Reading a nanobody interface on SecB

The surface this nanobody covers on SecB, a bacterial protein-export chaperone, is made mostly of β-strands with a short connecting loop. It mixes hydrophobic side chains with several lysines. All structures and outcomes here are computed predictions, and none has been measured.

The SecB sequence: MAGTTHGNGNGKPDETAQTSLPPVQVKVVAQYIKDLSFENPNIEKLIKEPGDQPNLQLSINVGAKSIGPSLYESSIDFNAQATNKHGEIYQLELVYAGLFKIENIPDKALEPFLLVNCPSILFPFVRRIAADLTREGGFPPLLLDPFDFASLYLRRQQEMRAKAEATPKN

The starting nanobody: EVQLVESGGGQVETGGSLRLSCQASGSIANLVVVAWFRQRPGKEREFVATINIRRDTTTYGSSVKGRFTISRDNAKSTVYLQMNSLKPEDTAVYYCYAPSRKDESWGQGTQVTVSS

This is the structural model for those sequences.
């Protein structure tokens, strides 16, 4: 089980001697906005009745890029559009990214880590930015719920399998 | 877009030291992070070190930790890689890297050769 270091105990208190596999190590090296756009083309549209809610359409996509072994960029592409019966209230587009150092991750675990765990780490900052921008735009703050990136990942994998198995009927 | 130019490479004996420089065309204070990568002959690029410019925090690849030190000098718009206790396996082209909002910037590289 302990590959070349095979639990011999010869490295006694080092990281590799204590487990059969060293633990995955993750460090957030940096976080940054890659793109940001906020537009409110129908300024000063007011909700006229108590309880009226704008229709919100939200889109979240994730991406990952290997800069090199051990260093990866994970990104969230977030879009929000608010509309009512009078048209578009605002549109928010945000690409938010982090640079992650990831060591000791098994090859099969890397992709889900980059597309599930890393966005989960970044999303609270997307939530904060979305709330701040909508509030500063004169609207009630857009308060996003936590997002289930694991479910998104699984759906996208299922969609890819279904697409690959589909044959053109025409 | 920032341009990065590496310098300071050369030939050195095992156990020796070299200091690489990465000079940015603008102020490095406007960057978020600068990293060093290297590409050994016949291998893919591998991570060496990073410095977060704003937080002044550093990280290192496991093969260089304890031997290499990344640092910066904002006045000279330069990031340094101090390489000590060099080994033949450190022979590589060393690249400086910075992410940008739409693109990424890589230097052209500087050769380091460590002789036995």
């Amino acid at each position: 089980m302990a590959g070349t270091t095979h639990g011999n105990g010869n490295g006694k208190p080092d990281e590799t001697a204590q487990t059969s596999l060293p633990p995955v190590q993750v460090k957030v090296v940096a976080q940054y906005i890659k793109d940001l756009s906020f537009e409110n083309p129908n300024i000063e549209k007011l909700i006229k009745e108590p309880g009226d809610q704008p229709n919100l359409q939200l889109s979240i996509n994730v991406g990952a890029k290997s800069i090199g072994p051990s260093l990866y960029e994970s990104s969230i592409d977030f879009n929000a559009q608010a509309t009512n019966k009078h048209g578009e209230i605002y549109q928010l587009e945000l690409v938010y990214a982090g640079l992650f150092k990831i060591e000791n991750i098994p090859d099969k675990a890397l992709e889900p880590f980059l597309l599930v765990n890393c966005p989960s780490i970044l999303f609270p900052f997307v939530r904060r930015i979305a709330a701040d921008l909508t509030r500063e735009g004169g609207f009630p703050p857009l308060l996003l719920d936590p997002f289930d990136f694991a479910s998104l990942y699984l759906r996208r994998q299922q969609e890819m399998r279904a697409k690959a198995e589909a044959t053109p009927k025409n | 877009e920032v341009q990065l130019v590496e310098s300071g490479g050369g030939q050195v004996e095992t156990g020796g030291s070299l200091r690489l420089s990465c000079q940015a065309s603008g102020s490095i204070a406007n960057l978020v992070v600068v990293a060093w990568f290297r590409q050994r002959p016949g291998k893919e690029r591998e991570f060496v070190a990073t410095i977060n410019i704003r937080r002044d925090t550093t990280t290192y690849g496991s093969s260089v930790k304890g031997r290499f030190t990344i640092s910066r000098d904002n006045a000279k718009s330069t990031v340094y890689l101090q390489m000590n206790s060099l080994k033949p396996e450190d022979t590589a082209v060393y690249y400086c890297y910075a992410p940008s909002r739409k693109d990424e910037s890589w230097g052209q590289g500087t050769q380091v050769t460590v002789s036995s």

Numbering runs sequentially along each chain, without an antibody scheme. Each variant is built on the best design so far, called the current lead, which at first is the starting nanobody.

Would R101L and E104L together tighten or loosen the grip on SecB? Loosen it, the model predicts. In the lead's CDR3, Arg101 grazes target Lys34 and Glu104 forms a salt bridge with target Lys65. Two leucines remove both charges, and the variant has no reliable pose. Either substitution could be responsible.

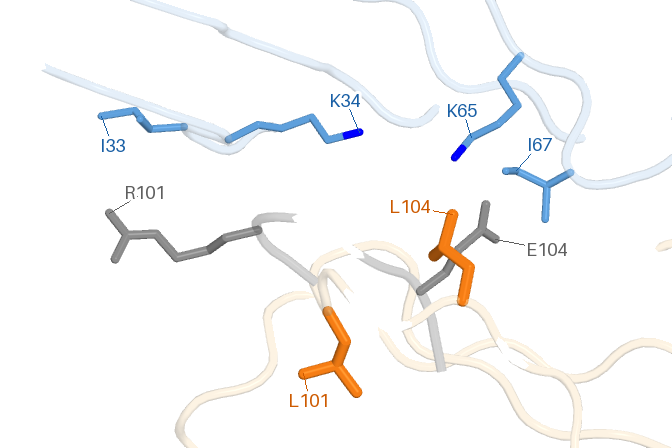
R101L and E104L laid onto the earlier pose near target Lys34 and Lys65, with old side chains gray, new ones orange and target residues blue. The close-ups each come from a single predicted structure, whose polar contacts are dashed; the text follows the consensus of the predictions, so the two can differ.

How does E104L alone rate for predicted affinity: positive, negative or null? Negative, most likely. Leucine cannot pair with target Lys65, and again no dependable pose emerges. The binder's acidic group here appears to matter.

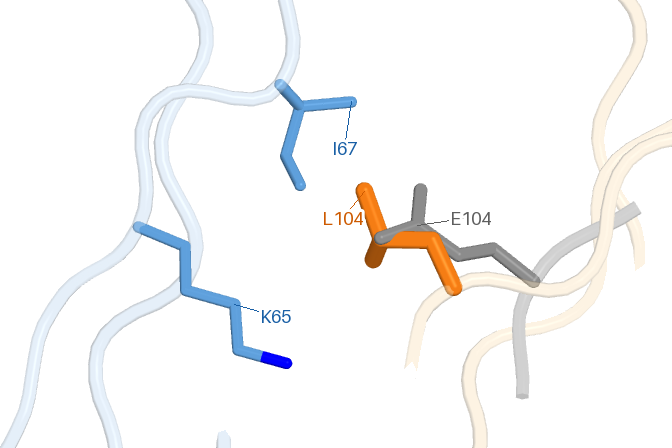
E104L beside target Lys65 and Ile67.

Is the R101D variant a stronger binder than the current lead, or a weaker one? A weaker one, by prediction. Aspartate might seem a natural partner for target Lys34, yet this CDR3 charge reversal leaves the docking uncertain. Arginine's faint contact does little to explain why.

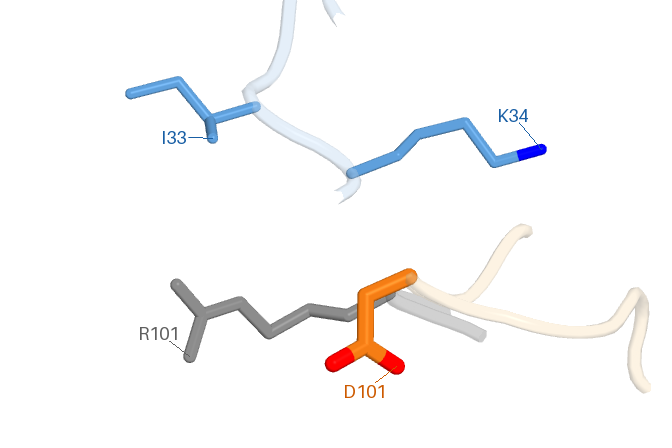
R101D beside target Ile33 and Lys34.

True or false: R101E would cost the binder some binding. True, binding is predicted to fall. Glutamate reaches farther than aspartate but also yields no trustworthy pose. Extra length evidently does not make an acid suitable near target Lys34.

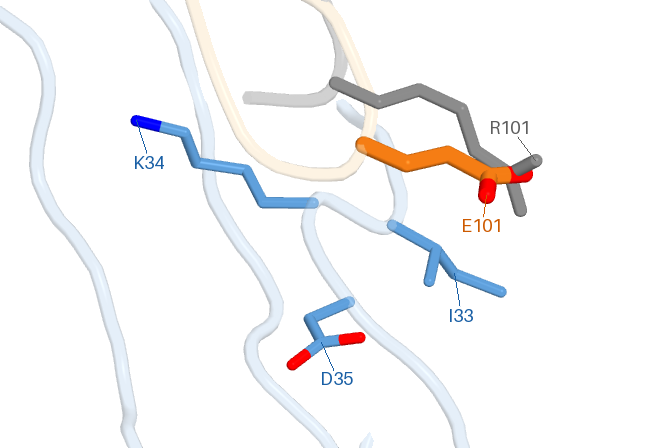
R101E near target Ile33, Lys34 and Asp35.

Would T59Q with E104F tighten or loosen the grip? The prediction is a looser grip. The binder's Thr59, in CDR2, rests against target Lys27 and Lys101. Glutamine lengthens that side chain, while phenylalanine removes the charge that pairs with Lys65. The model cannot place this variant confidently, and the lost salt bridge may suffice to explain that.

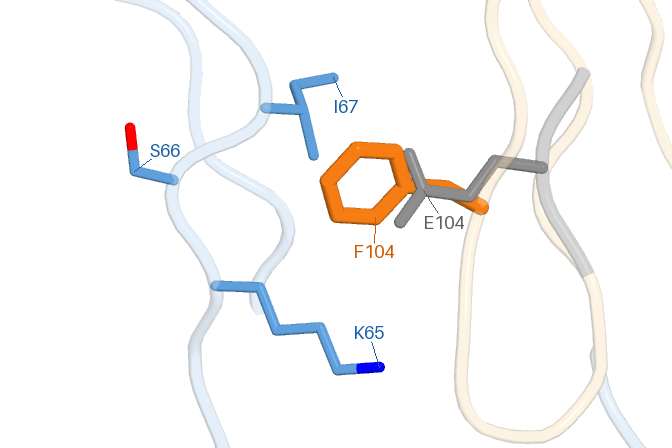
E104F near target Lys65, Ser66 and Ile67.

Is P99T positive, negative or null for affinity? Probably negative, in the model. Pro99 in CDR3 lies against target Tyr32, and with threonine no clear pose is found. Proline may provide both a nonpolar face for the aromatic ring and stiffness for the loop.

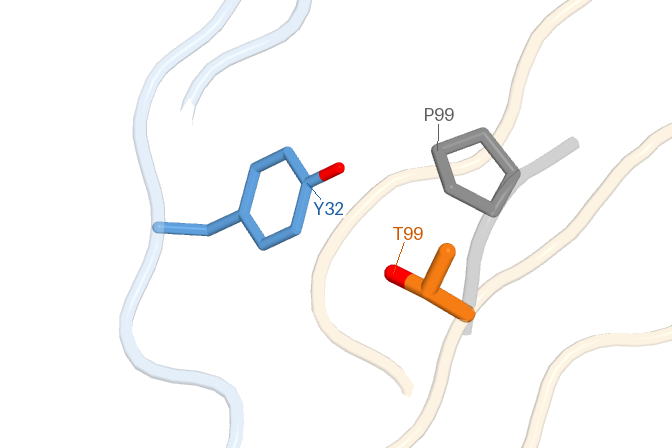
P99T beside target Tyr32.

Which better describes the T50S variant, stronger or weaker than the current lead? Weaker, as computed. Thr50 in CDR2 touches target Val29. Serine keeps the hydroxyl but lacks the methyl group, and the pose becomes unreliable, suggesting that this small hydrophobic contact counts.

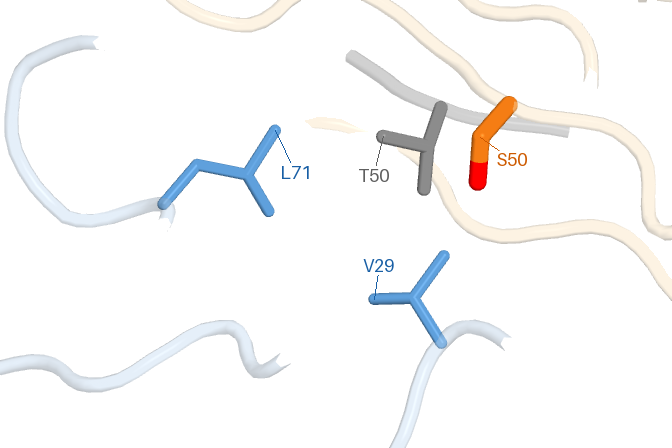
T50S near target Val29 and Leu71.

True or false: T59N with R101S would give up some binding. True, a loss is expected. Asparagine replaces the branched threonine that meets target Lys27 and Lys101, while serine shortens the side chain near Lys34. With no convincing pose, their effects cannot be separated.

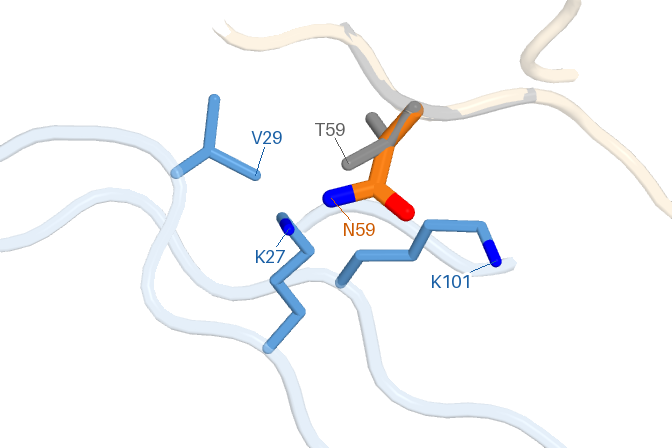
T59N laid onto the earlier pose near target Lys27, Val29 and Lys101.

Would V33Y tighten or loosen the hold on SecB? Loosen it, according to the prediction. Val33 in CDR1 nestles against target Ala30 and Leu99. Tyrosine is much larger and has a polar tip, so crowding may be why the variant finds no settled position.

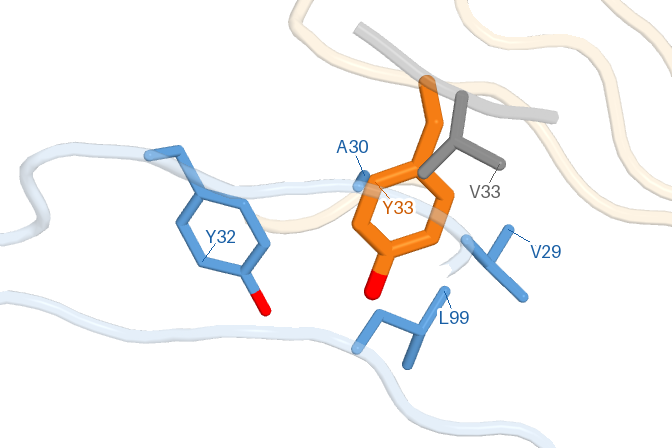
V33Y among target Val29, Ala30, Tyr32 and Leu99.

Do P99S and R101Q together rate as positive, negative or null? Negative for predicted affinity. CDR3 loses the proline against target Tyr32 and the positive charge near Lys34, and the docking is doubtful. This agrees with earlier results at both positions without isolating either.

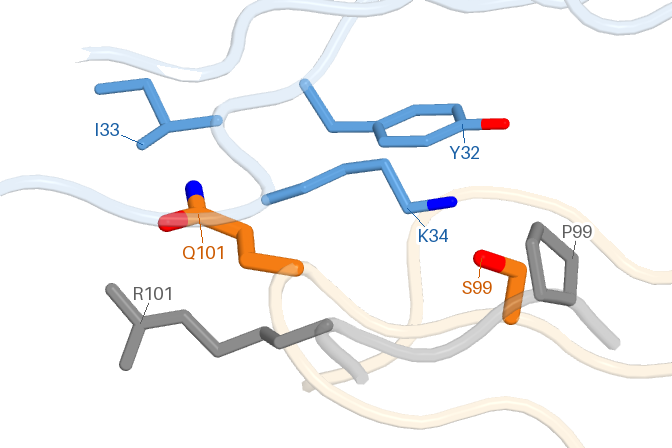
P99S and R101Q laid onto the earlier pose near target Tyr32, Ile33 and Lys34.

Is the R55D variant a stronger or a weaker binder? A far stronger one, the model predicts, and it becomes the current lead. Neither arginine nor aspartate at this CDR2 position makes a lasting contact with SecB, and the binder's Thr59 even loses its packing against target Lys101. The contacts do not explain the gain. Longer-range attraction to the lysine-bearing surface, or an altered loop shape, might contribute.

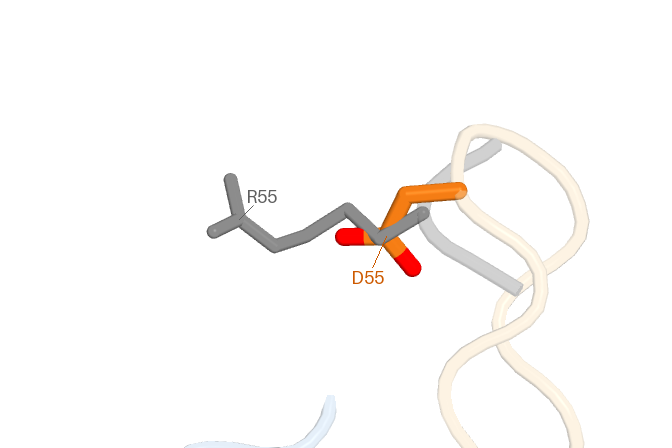
R55D, with no target residue close enough to be drawn.

True or false: adding V32F and E104D would cost binding. False; predicted binding improves, and both join R55D in the lead. In CDR1, phenylalanine takes over valine's contact with target Tyr32, plausibly offering it a broader surface. The shorter Asp104 keeps the salt bridge to Lys65, though it lies near the like charge of target Glu73. Neither substitution can be credited alone.

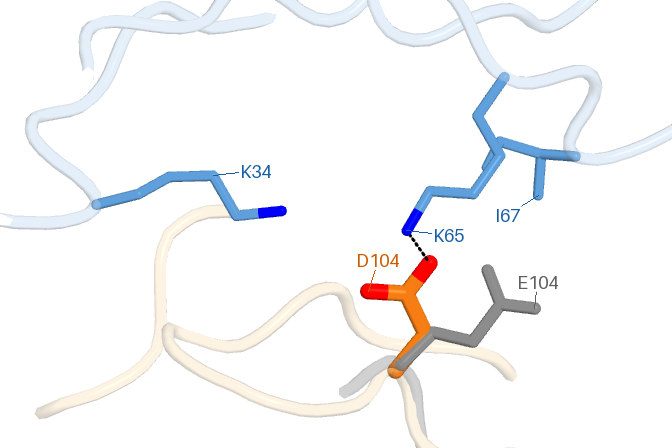
E104D near target Lys34, Lys65 and Ile67.

Would V33I with N52F tighten or loosen the grip? Loosen it greatly, by prediction. Isoleucine adds bulk where the binder meets target Ala30 and Leu99. In CDR2, phenylalanine cannot make the hydrogen bond that Asn52 gives to the backbone of target Val29. No credible pose results, and crowding, the missing bond or both could be the cause.

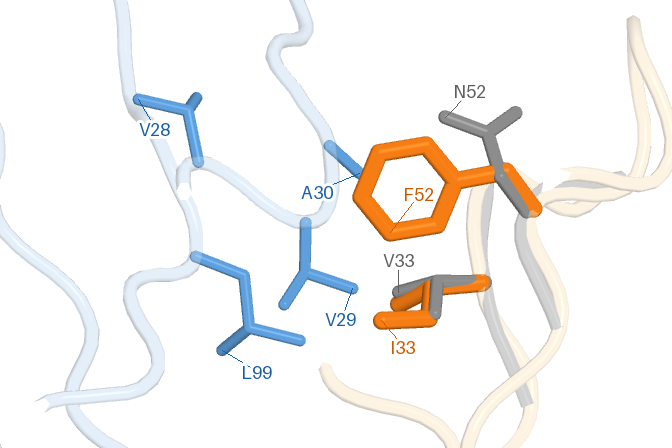
V33I and N52F laid onto the earlier pose near target Val29, Ala30 and Leu99.

How does S100G rate for affinity? Positive, the model predicts, and it is carried into the lead. Ser100 in CDR3 only brushes target Lys34, whereas Gly100 hydrogen-bonds to it through the binder's backbone. Glycine's flexibility may let the loop adopt the necessary shape.

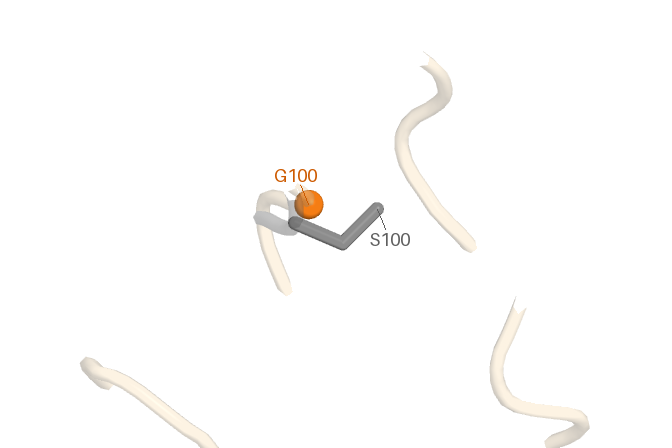
S100G, with no target residue drawn.

Does F32R with D104S give a stronger or a weaker binder than the current lead? A much weaker one, as modelled, so the lead stands. Arginine puts a charge where phenylalanine meets target Tyr32, and serine gives up the salt bridge to Lys65. The pose is no longer dependable, and either change may be to blame.

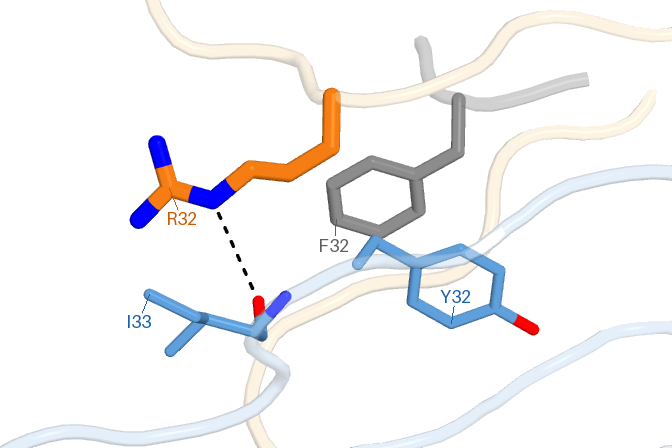
F32R beside target Tyr32 and Ile33.

The best design overall carries V32F, R55D, S100G and E104D: EVQLVESGGGQVETGGSLRLSCQASGSIANLFVVAWFRQRPGKEREFVATINIRDDTTTYGSSVKGRFTISRDNAKSTVYLQMNSLKPEDTAVYYCYAPGRKDDSWGQGTQVTVSS

It is predicted to bind far better than the starting nanobody, with moderate confidence in the interface. In this model the binder's Arg54 also hydrogen-bonds to the backbone of target Gln31, Arg101 packs against Lys34, and Thr50 reaches Leu71.

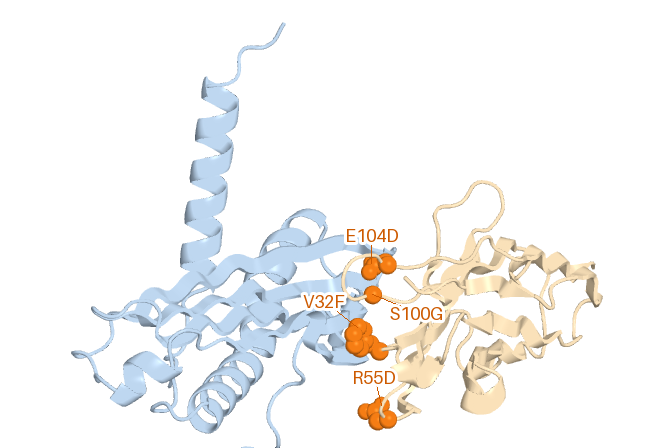
The final complex, with SecB pale blue, the nanobody pale orange and the substituted side chains as orange spheres.

The predictions favor a binder that fits SecB's hydrophobic side chains closely: Phe32 and Pro99 against target Tyr32, compact Val33 against Ala30 and Leu99, and Thr50 against Val29. The binder's Phe37, Phe47, Tyr97 and Trp106 cover the patch around target Ile67 and Leu71, although no variant tests them.

On the polar side, they favor an acid at binder position 104 for target Lys65, and Gly100 with Arg101 beside Lys34. Aspartate is preferred to arginine at binder position 55, for reasons the contacts leave open. The binder's Asn52 and Thr59 are sensible to keep, though they are only changed alongside other residues. The predictions discourage a bulky residue at 33, trimming Thr50, replacing Pro99, removing the acid at 104, and placing an acid at 101 merely because a target lysine is near.